# A nanobody against a bacterial nucleotidyl transferase domain, mutation by mutation

Q: What is the target, and how does the starting design sit on it?

A: The target is a polymerase nucleotidyl transferase domain-containing protein from bacteria, and the binder is a nanobody. The structures and the outcomes below are computed by a predictive model, not measured in a laboratory.

Target sequence: MKSILKKTLKEVVAKITKHLNPEKIILFGSYAYGKPGEDSDLDLFIVMESDERASKRRIKVSRLFWDRQMPMDFVVKTPSEVSERLAMGDPFVKKIIEKGKILYERKIN

Starting design: QVQLVESGGGLVQAGGSLRLSCAASGSISFILAMGWYRQAPGKQRELVAAILFNGRINYADSVKGRFTLSRDNAKNTVYLQMNSLKPEDTAVYYCNVDQFDDYWGQGTQVTVSS

A model of the two together, with the target as the first chain:
Amino acid sequence: MKSILKKTLKEVVAKITKHLNPEKIILFGSYAYGKPGEDSDLDLFIVMESDERASKRRIKVSRLFWDRQMPMDFVVKTPSEVSERLAMGDPFVKKIIEKGKILYERKIN
Amino acid sequence: QVQLVESGGGLVQAGGSLRLSCAASGSISFILAMGWYRQAPGKQRELVAAILFNGRINYADSVKGRFTLSRDNAKNTVYLQMNSLKPEDTAVYYCNVDQFDDYWGQGTQVTVSS
Repeated sequence: MKSILKKTLKEVVAKITKHLNPEKIILFGSYAYGKPGEDSDLDLFIVMESDERASKRRIKVSRLFWDRQMPMDFVVKTPSEVSERLAMGDPFVKKIIEKGKILYERKIN
Repeated sequence: QVQLVESGGGLVQAGGSLRLSCAASGSISFILAMGWYRQAPGKQRELVAAILFNGRINYADSVKGRFTLSRDNAKNTVYLQMNSLKPEDTAVYYCNVDQFDDYWGQGTQVTVSS
């Protein structure tokens, strides 16, 4: 079970990084800090630069996985959006940054 | 395409109460978070209270025990009951809905006189 999840997450990260330019990919929700059920979504928080609306970014990412059998949700924010929400005390973003599981982080030079 | 209708602000004396409401309508899909932020003049907008998709409610430390957030799921509406109001609660209160895109109300003024 755990090894199957690891393989799935590796494939998801590889596909996102191959087609997009994320700074960070974070697992959140029940798979990160809970007990996932049979129908639990794989919840991914993606930090990347974009000139598009968040809903359009989400659709672009979702299309990479259109034929997946596993339910997946994506939240896509820019680095500045993350900074603004943290400064305001947004508990959703705060929990993801503090308790989420980092799956990918671009190296800083 | 989410519209937010805020109501309930106003002027009140210290120690008093107000109840704010925010109704979301339009293209409602999956709400990640819904709640209230506030901004006093010259200050940064800050969390007051928010309810997350899993039902958990988060409060700013400055309002715990005095403010209560509640939700009517059937109406996609949140209410902020504000008791024991203090002059430092004076601010514009903004409704926020995070539905992948971020939606803000126009704000409602709350003024607490001493």

Residues are numbered sequentially along each chain, not by an antibody scheme. In the modelled complex, binder CDR1 and CDR2 lean on a greasy patch of the target: Leu32, Leu52 and Phe53 meet target Phe92, while Ala50 and Asn58 rest on target Pro91. CDR3 is more polar. Its Asp98 pairs with target Lys77, Asp102 pairs with target Arg85, and Asp101 hydrogen-bonds at target Ala54 and Ser55. Asn96 and framework Tyr37 also hydrogen-bond to Arg85, and framework Leu47 lies along target Met88, Gly89 and Pro91.

## 1. Positions 50 and 102

Q: What does the mutant p.Ala50Trp/p.Asp102Lys do, with one mutation in CDR2 and one in CDR3?

A: It is much less likely to bind, by the model, so the parent sequence stays as it is. Ala50 had rested on target Pro91, and Asp102 had formed a salt bridge with target Arg85; neither new side chain is placed with confidence. A likely reason is that Lys102 brings a positive charge towards an arginine. The pair cannot show how much Trp50 contributes.

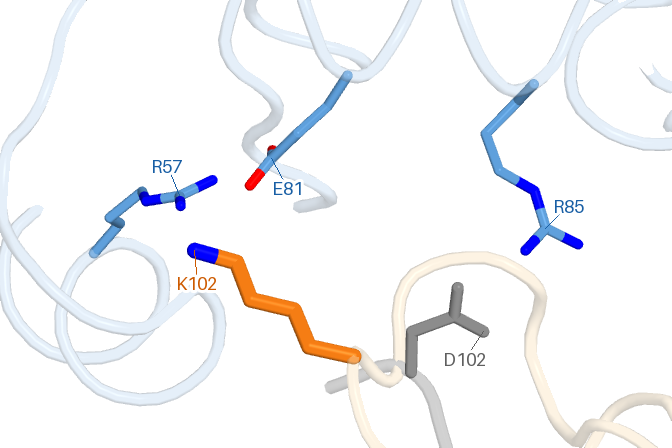
Close-up of p.Asp102Lys laid onto the earlier design's pose, with the old side chain gray, the new one orange, and target Arg57, Glu81 and Arg85 blue. In every panel, a dashed line is a polar contact in that particular model; only those that persist from model to model count as bonds in the text.

## 2. Positions 50, 98, 100 and 102

Q: How does p.Ala50Asp/p.Asp98Tyr/p.Phe100Trp/p.Asp102Ser fare, changing CDR2 once and CDR3 three times?

A: This mutant is predicted to be strongly damaging, and the parent sequence is kept. Before, Ala50 touched target Pro91, Asp98 paired with Lys77, Phe100 lay against Arg58 and Val75, and Asp102 paired with Arg85. None of the replacements has a reliable position. Two acids facing basic target residues are gone, which probably hurts, though the four mutations cannot be told apart.

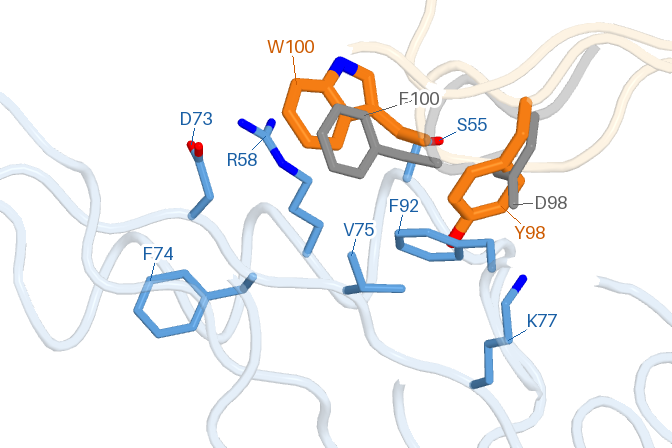
Close-up of p.Phe100Trp and p.Asp98Tyr laid onto the earlier design's pose, near target Ser55, Arg58, Asp73, Phe74, Val75, Lys77 and Phe92.

## 3. Position 102

Q: What if CDR3 carries the single mutation p.Asp102Thr?

A: It is computed to be unfavorable, by a plain margin, and is not carried forward. The parent's Asp102 has a salt bridge with target Arg85, whereas Thr102 settles into no dependable pose. Threonine is polar but uncharged, so it presumably cannot replace that ionic pairing.

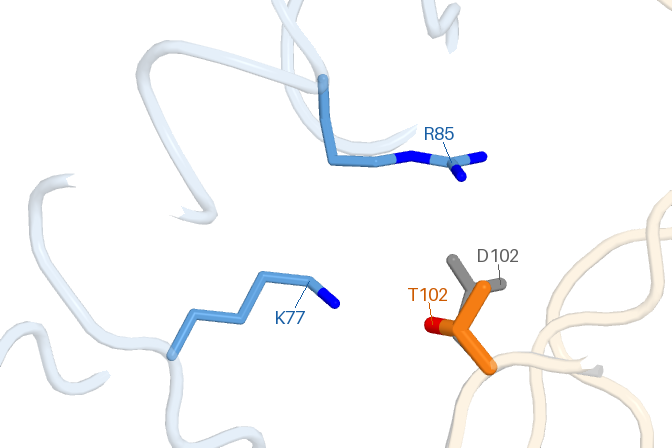
Close-up of p.Asp102Thr near target Lys77 and Arg85.

## 4. Positions 52 and 100

Q: Does p.Leu52Trp/p.Phe100Ile, in CDR2 and CDR3, suit the target?

A: By the model, this mutant is far less likely to bind, and the parent sequence remains. Leu52 had packed against target Phe92, and Phe100 against target Arg58 and Val75. Both new side chains are left without a trustworthy placement. Tryptophan is much bulkier than leucine and may not fit at position 52, but the isoleucine could equally share the blame.

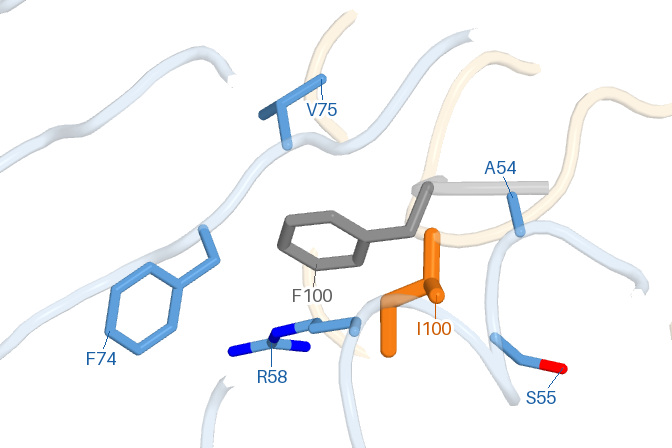
Close-up of p.Phe100Ile near target Ala54, Ser55, Arg58, Phe74 and Val75.

## 5. Position 101

Q: What is the effect of p.Asp101Glu in CDR3, which keeps the negative charge?

A: The mutation is predicted to be severely damaging, so Asp101 stays. That aspartate hydrogen-bonds to the backbone of target Ala54 and Ser55, and also to the Ser55 side chain, against which it packs. Glu101 cannot be positioned confidently. As the charge is unchanged, the extra length of glutamate is the likely problem.

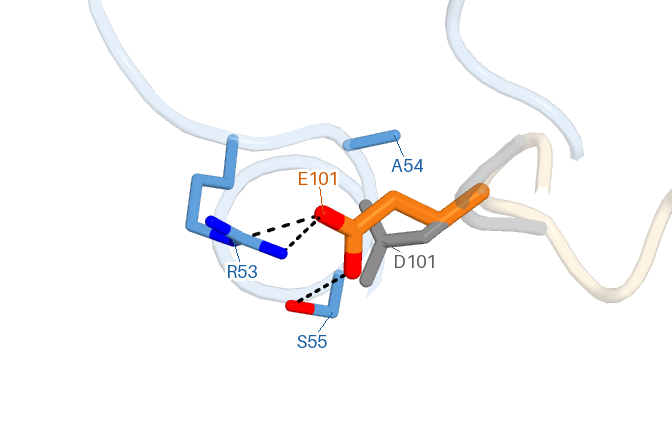
Close-up of p.Asp101Glu near target Arg53, Ala54 and Ser55.

## 6. Positions 101 and 102

Q: And p.Asp101Tyr/p.Asp102Gln, replacing two neighboring CDR3 acids?

A: It is computed to be highly unfavorable, and neither mutation is kept. The parent uses Asp101 to hydrogen-bond at target Ala54 and Ser55, and Asp102 to pair with target Arg85. The model is unsure where Tyr101 and Gln102 go. Losing both negative charges plausibly weakens this polar edge, but the separate costs are unknown.

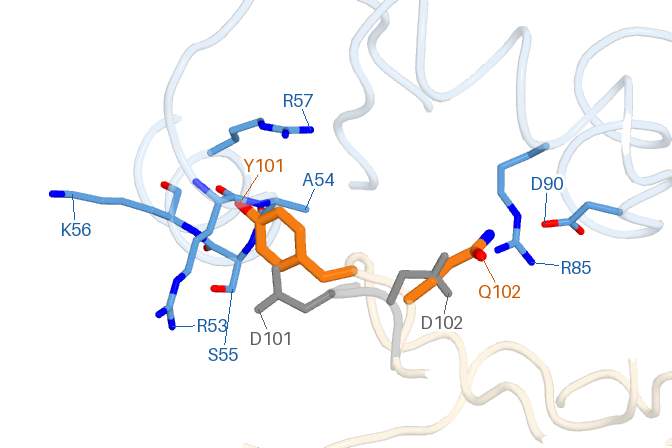
Close-up of p.Asp101Tyr and p.Asp102Gln laid onto the earlier design's pose, near target Arg53, Ala54, Ser55, Lys56, Arg57, Arg85 and Asp90.

## 7. Positions 32, 50, 58 and 100

Q: What follows from p.Leu32Glu/p.Ala50Pro/p.Asn58Gln/p.Phe100His, spread over all three CDRs?

A: A large predicted loss follows, and the parent sequence is unchanged. Leu32 had met target Phe92, Ala50 and Asn58 had both touched Pro91, and Phe100 had covered Arg58 and Val75. No replacement finds a clear position. Putting a charged glutamate where a greasy leucine faced Phe92 is one probable fault among four mutations.

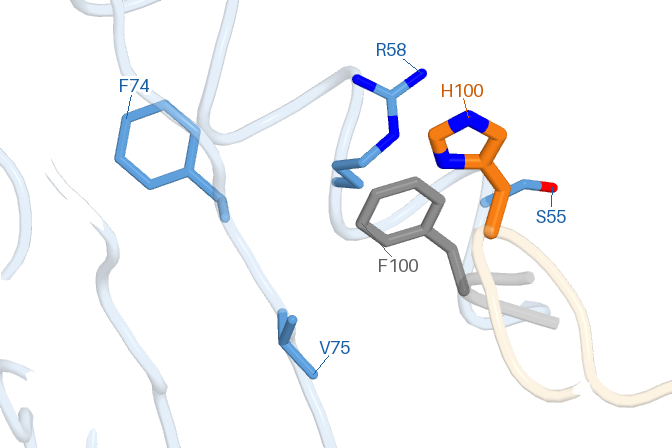
Close-up of p.Phe100His near target Ser55, Arg58, Phe74 and Val75.

## 8. Positions 98 and 100

Q: Can CDR3 take p.Asp98Arg/p.Phe100His?

A: Not according to the model, which rates this mutant much less likely to bind; the parent sequence stands. Asp98 had a salt bridge with target Lys77, although it also sat near the like-charged Asp90. Phe100 had packed on Arg58 and Val75. Both new residues lack a settled pose. Arginine would probably repel Lys77, but the histidine's share is unresolved.

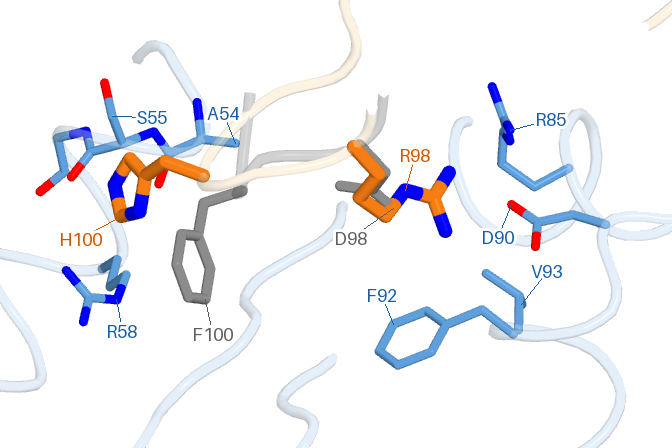
Close-up of p.Phe100His and p.Asp98Arg laid onto the earlier design's pose, near target Ala54, Ser55, Lys56, Arg58, Arg85, Asp90, Phe92 and Val93.

## 9. Positions 32, 96, 100 and 102

Q: How is p.Leu32Asp/p.Asn96Leu/p.Phe100Met/p.Asp102Tyr judged, with one mutation in CDR1 and three in CDR3?

A: It is predicted to be very damaging and is dropped. The parent's Leu32 packs on target Phe92 and its Phe100 on Arg58 and Val75, while Asn96 and Asp102 both hold Arg85. All four new side chains are poorly defined. Leucine cannot replace the side-chain polarity of asparagine, which may loosen the hold on Arg85, yet no single mutation can be singled out.

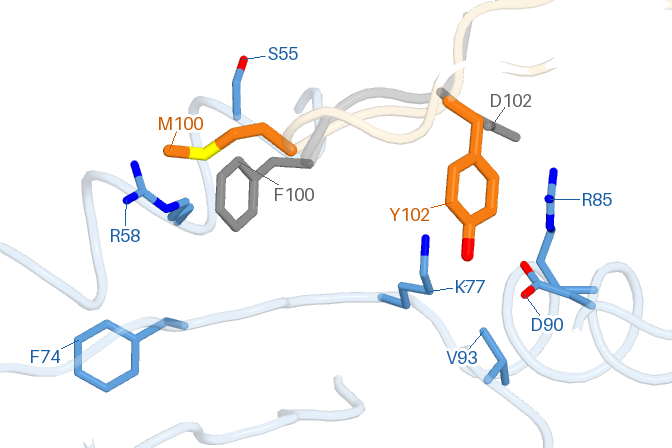
Close-up of p.Phe100Met and p.Asp102Tyr laid onto the earlier design's pose, near target Ser55, Arg58, Phe74, Lys77, Arg85, Asp90 and Val93.

## 10. Positions 54 and 103

Q: What does p.Asn54Asp/p.Tyr103Met do, in CDR2 and CDR3?

A: This mutant is predicted to be advantageous, by a plain margin, and both mutations enter the parent sequence. Asn54 had no steady partner; Asp54 forms a salt bridge with target Lys95. Residue 103 has no lasting target contact before or after. The new pairing of opposite charges probably helps, though the two mutations were not separated.

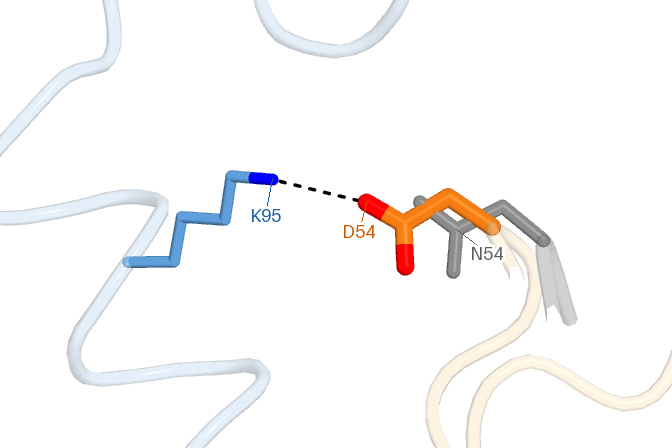
Close-up of p.Asn54Asp near target Lys95.

## 11. Position 102

Q: With those two mutations in place, is p.Asp102Glu accepted in CDR3?

A: No: the model finds it far less likely to bind, and Asp102 is retained. The aspartate's salt bridge with target Arg85 gives way to a glutamate with no confident location. Charge alone seems not to be enough here, and the longer side chain is a likely reason.

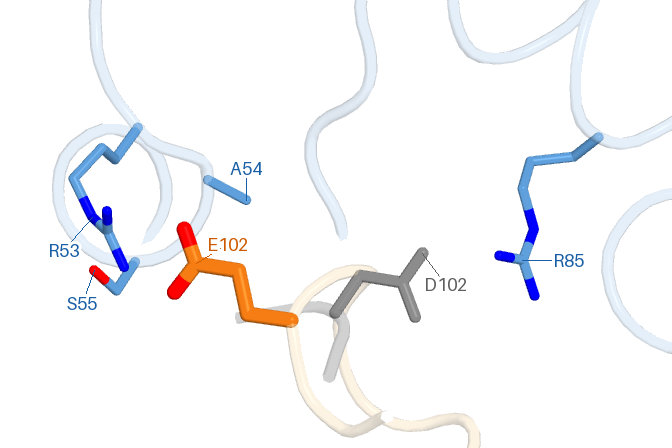
Close-up of p.Asp102Glu near target Arg53, Ala54, Ser55 and Arg85.

## 12. Position 52

Q: What changes with p.Leu52Ile in CDR2, a swap between greasy residues of equal size?

A: The mutation is computed to be favorable, a plain gain, and joins the parent sequence. Leu52 touched only target Phe92, while Ile52 packs against Pro91, Phe92 and Lys95. Nearby, Phe53 gains target Tyr33, and Arg56 no longer crowds the like-charged Lys95. The different branching of isoleucine probably suits this patch better.

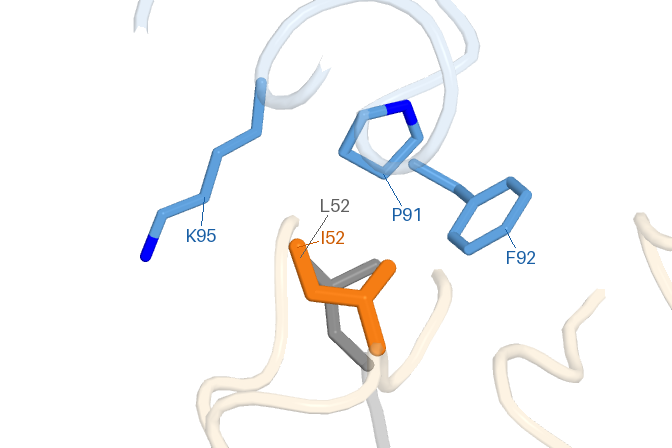
Close-up of p.Leu52Ile near target Pro91, Phe92 and Lys95.

## 13. Position 52

Q: Is the slightly smaller valine, p.Ile52Val, as good at this spot?

A: It is less likely to bind, by the model, and Ile52 stays. Where isoleucine packs on target Pro91, Phe92 and Lys95, valine only grazes Pro91 and Phe92. Its smaller greasy surface is the likely cause.

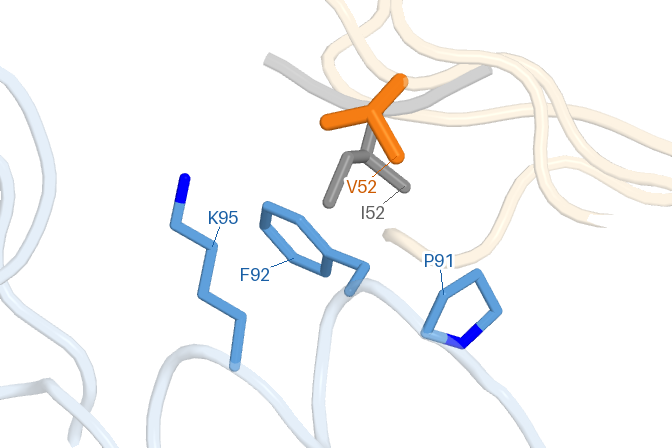
Close-up of p.Ile52Val near target Pro91, Phe92 and Lys95.

## 14. Position 98

Q: What happens when p.Asp98Lys reverses a charge in CDR3?

A: A severe loss is predicted, so the parent sequence keeps Asp98. In this parent, the residue's backbone hydrogen-bonds to target Lys77, and its side chain forms a salt bridge with Arg85. It also packs on Arg85 and Phe92, despite lying near the like-charged Asp90. Lys98 has no dependable pose, and repulsion from Arg85 is a reasonable explanation.

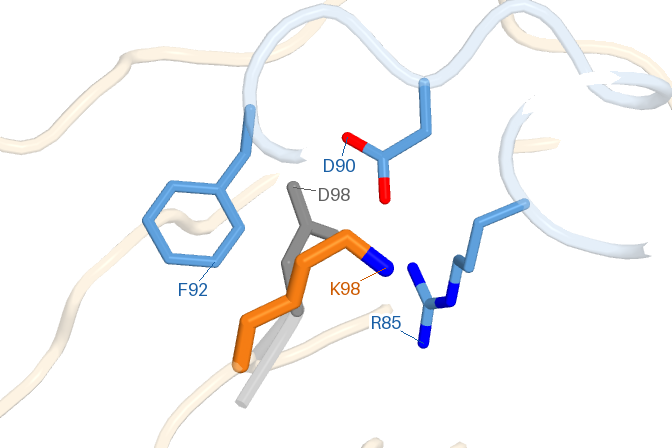
Close-up of p.Asp98Lys laid onto the earlier design's pose, near target Arg85, Asp90 and Phe92.

## 15. Positions 33, 53, 58 and 100

Q: How does p.Ala33Ser/p.Phe53Tyr/p.Asn58Glu/p.Phe100Ala, touching every CDR, compare with its parent?

A: It is more likely to bind, by the model, a plain improvement, and all four mutations are carried forward. The contacts do not clearly explain why. Ser33 only skims target Asp90 and Phe92, where Ala33 packed on Phe92. Tyr53 keeps Phe28 and Phe92 but gives up Tyr33 and Lys95, and Glu58 rests on Pro91 as Asn58 did. Ala100 packs on Ser55, where Phe100 had only light contacts. Elsewhere, Leu32 gains Val75, Ile52 loses Lys95, Asp98 loses Phe92, and Arg56 is again near Lys95. Credit cannot be divided among the four.

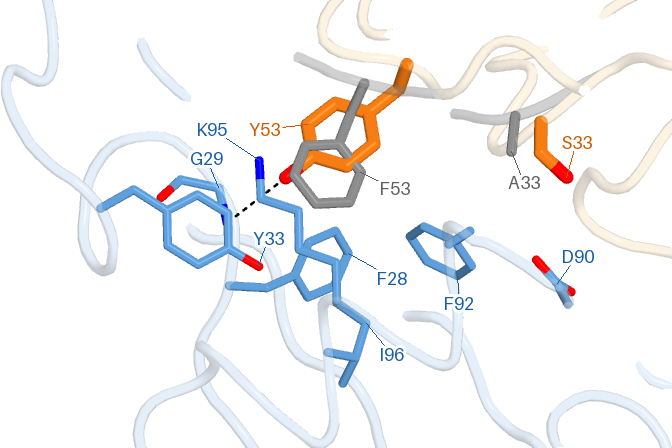
Close-up of p.Phe53Tyr and p.Ala33Ser near target Phe28, Gly29, Tyr33, Asp90, Phe92, Lys95 and Ile96.

## 16. Positions 32, 33, 50 and 56

Q: What does p.Leu32Gly/p.Ser33Tyr/p.Ala50Val/p.Arg56Lys do across CDR1 and CDR2?

A: The mutant is predicted to be heavily damaging, and the parent sequence is kept. Tyr33 does gain a hydrogen bond to target Asp90 and packs on Phe92, and Val50 still touches Pro91. But Gly32 loses Leu32's contacts with Val75 and Phe92, and Lys56 has no steady partner. Ile52 also lets go of Pro91 and Phe92, and Tyr53 of Phe28. Glycine's missing side chain probably matters, though the mutations are not isolated.

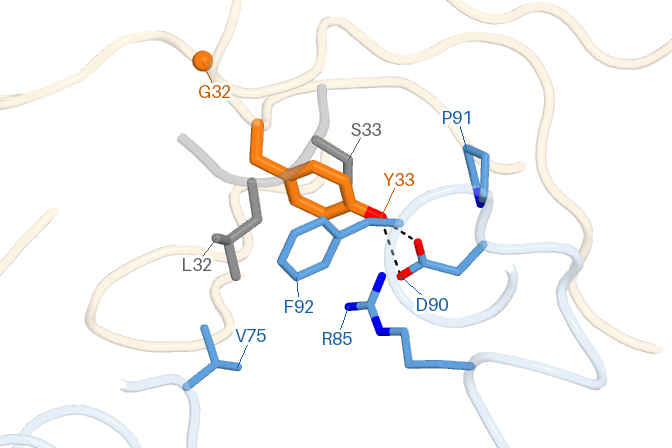
Close-up of p.Ser33Tyr and p.Leu32Gly near target Val75, Arg85, Asp90, Pro91 and Phe92.

## The best design

Q: Which sequence comes out ahead?

A: The parent sequence left after the last mutant does, and it is predicted to bind far better than the starting design. It carries p.Ala33Ser, p.Leu52Ile, p.Phe53Tyr, p.Asn54Asp, p.Asn58Glu, p.Phe100Ala and p.Tyr103Met.

Final design: QVQLVESGGGLVQAGGSLRLSCAASGSISFILSMGWYRQAPGKQRELVAAIIYDGRIEYADSVKGRFTLSRDNAKNTVYLQMNSLKPEDTAVYYCNVDQADDMWGQGTQVTVSS

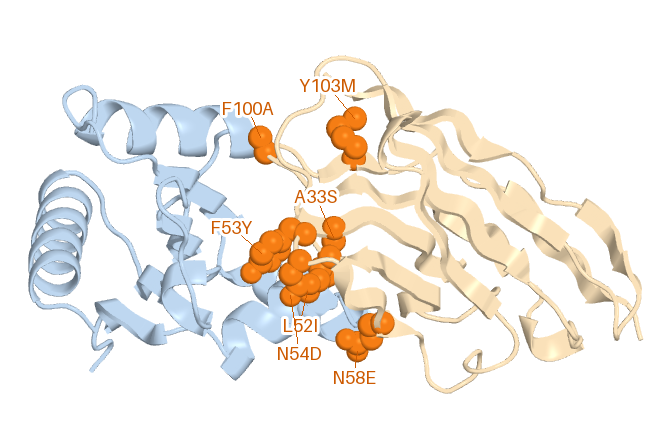
The whole final complex, with the target pale blue, the binder pale orange, and the side chains that differ from the start shown as orange spheres.

## What this target wants from a binder

Q: What do the predictions favor at this site?

A: They favor short acids in CDR3 facing the target's basic and polar residues. Asp102, opposite Arg85, is the clearest case: threonine and even glutamate, each tried alone, are predicted to be worse. Asp101, at Ala54 and Ser55, does not tolerate the longer glutamate, and Asp98, near Lys77 and Arg85, does not tolerate lysine.

In CDR2, the patch around Pro91 and Phe92 favors a greasy, branched side chain of the right size: Ile52 is preferred over both leucine and valine. An acid at position 54 can pair with Lys95, though its benefit was seen only alongside Met103. Leu32 and Ala50 are best left alone, since every mutant changing them does worse, always in company with other mutations.

Position 100 needs no large side chain, as alanine is accepted within a favorable group. Ser33, Tyr53 and Glu58 come from that same group, so their individual worth is open. The framework contacts of Tyr37, Arg45, Leu47 and Trp104, like Asn96's bond to Arg85, are sensible to keep, but none was tested alone. Above all, avoid placing positive charge at 98 or lengthening the acids at 101 and 102.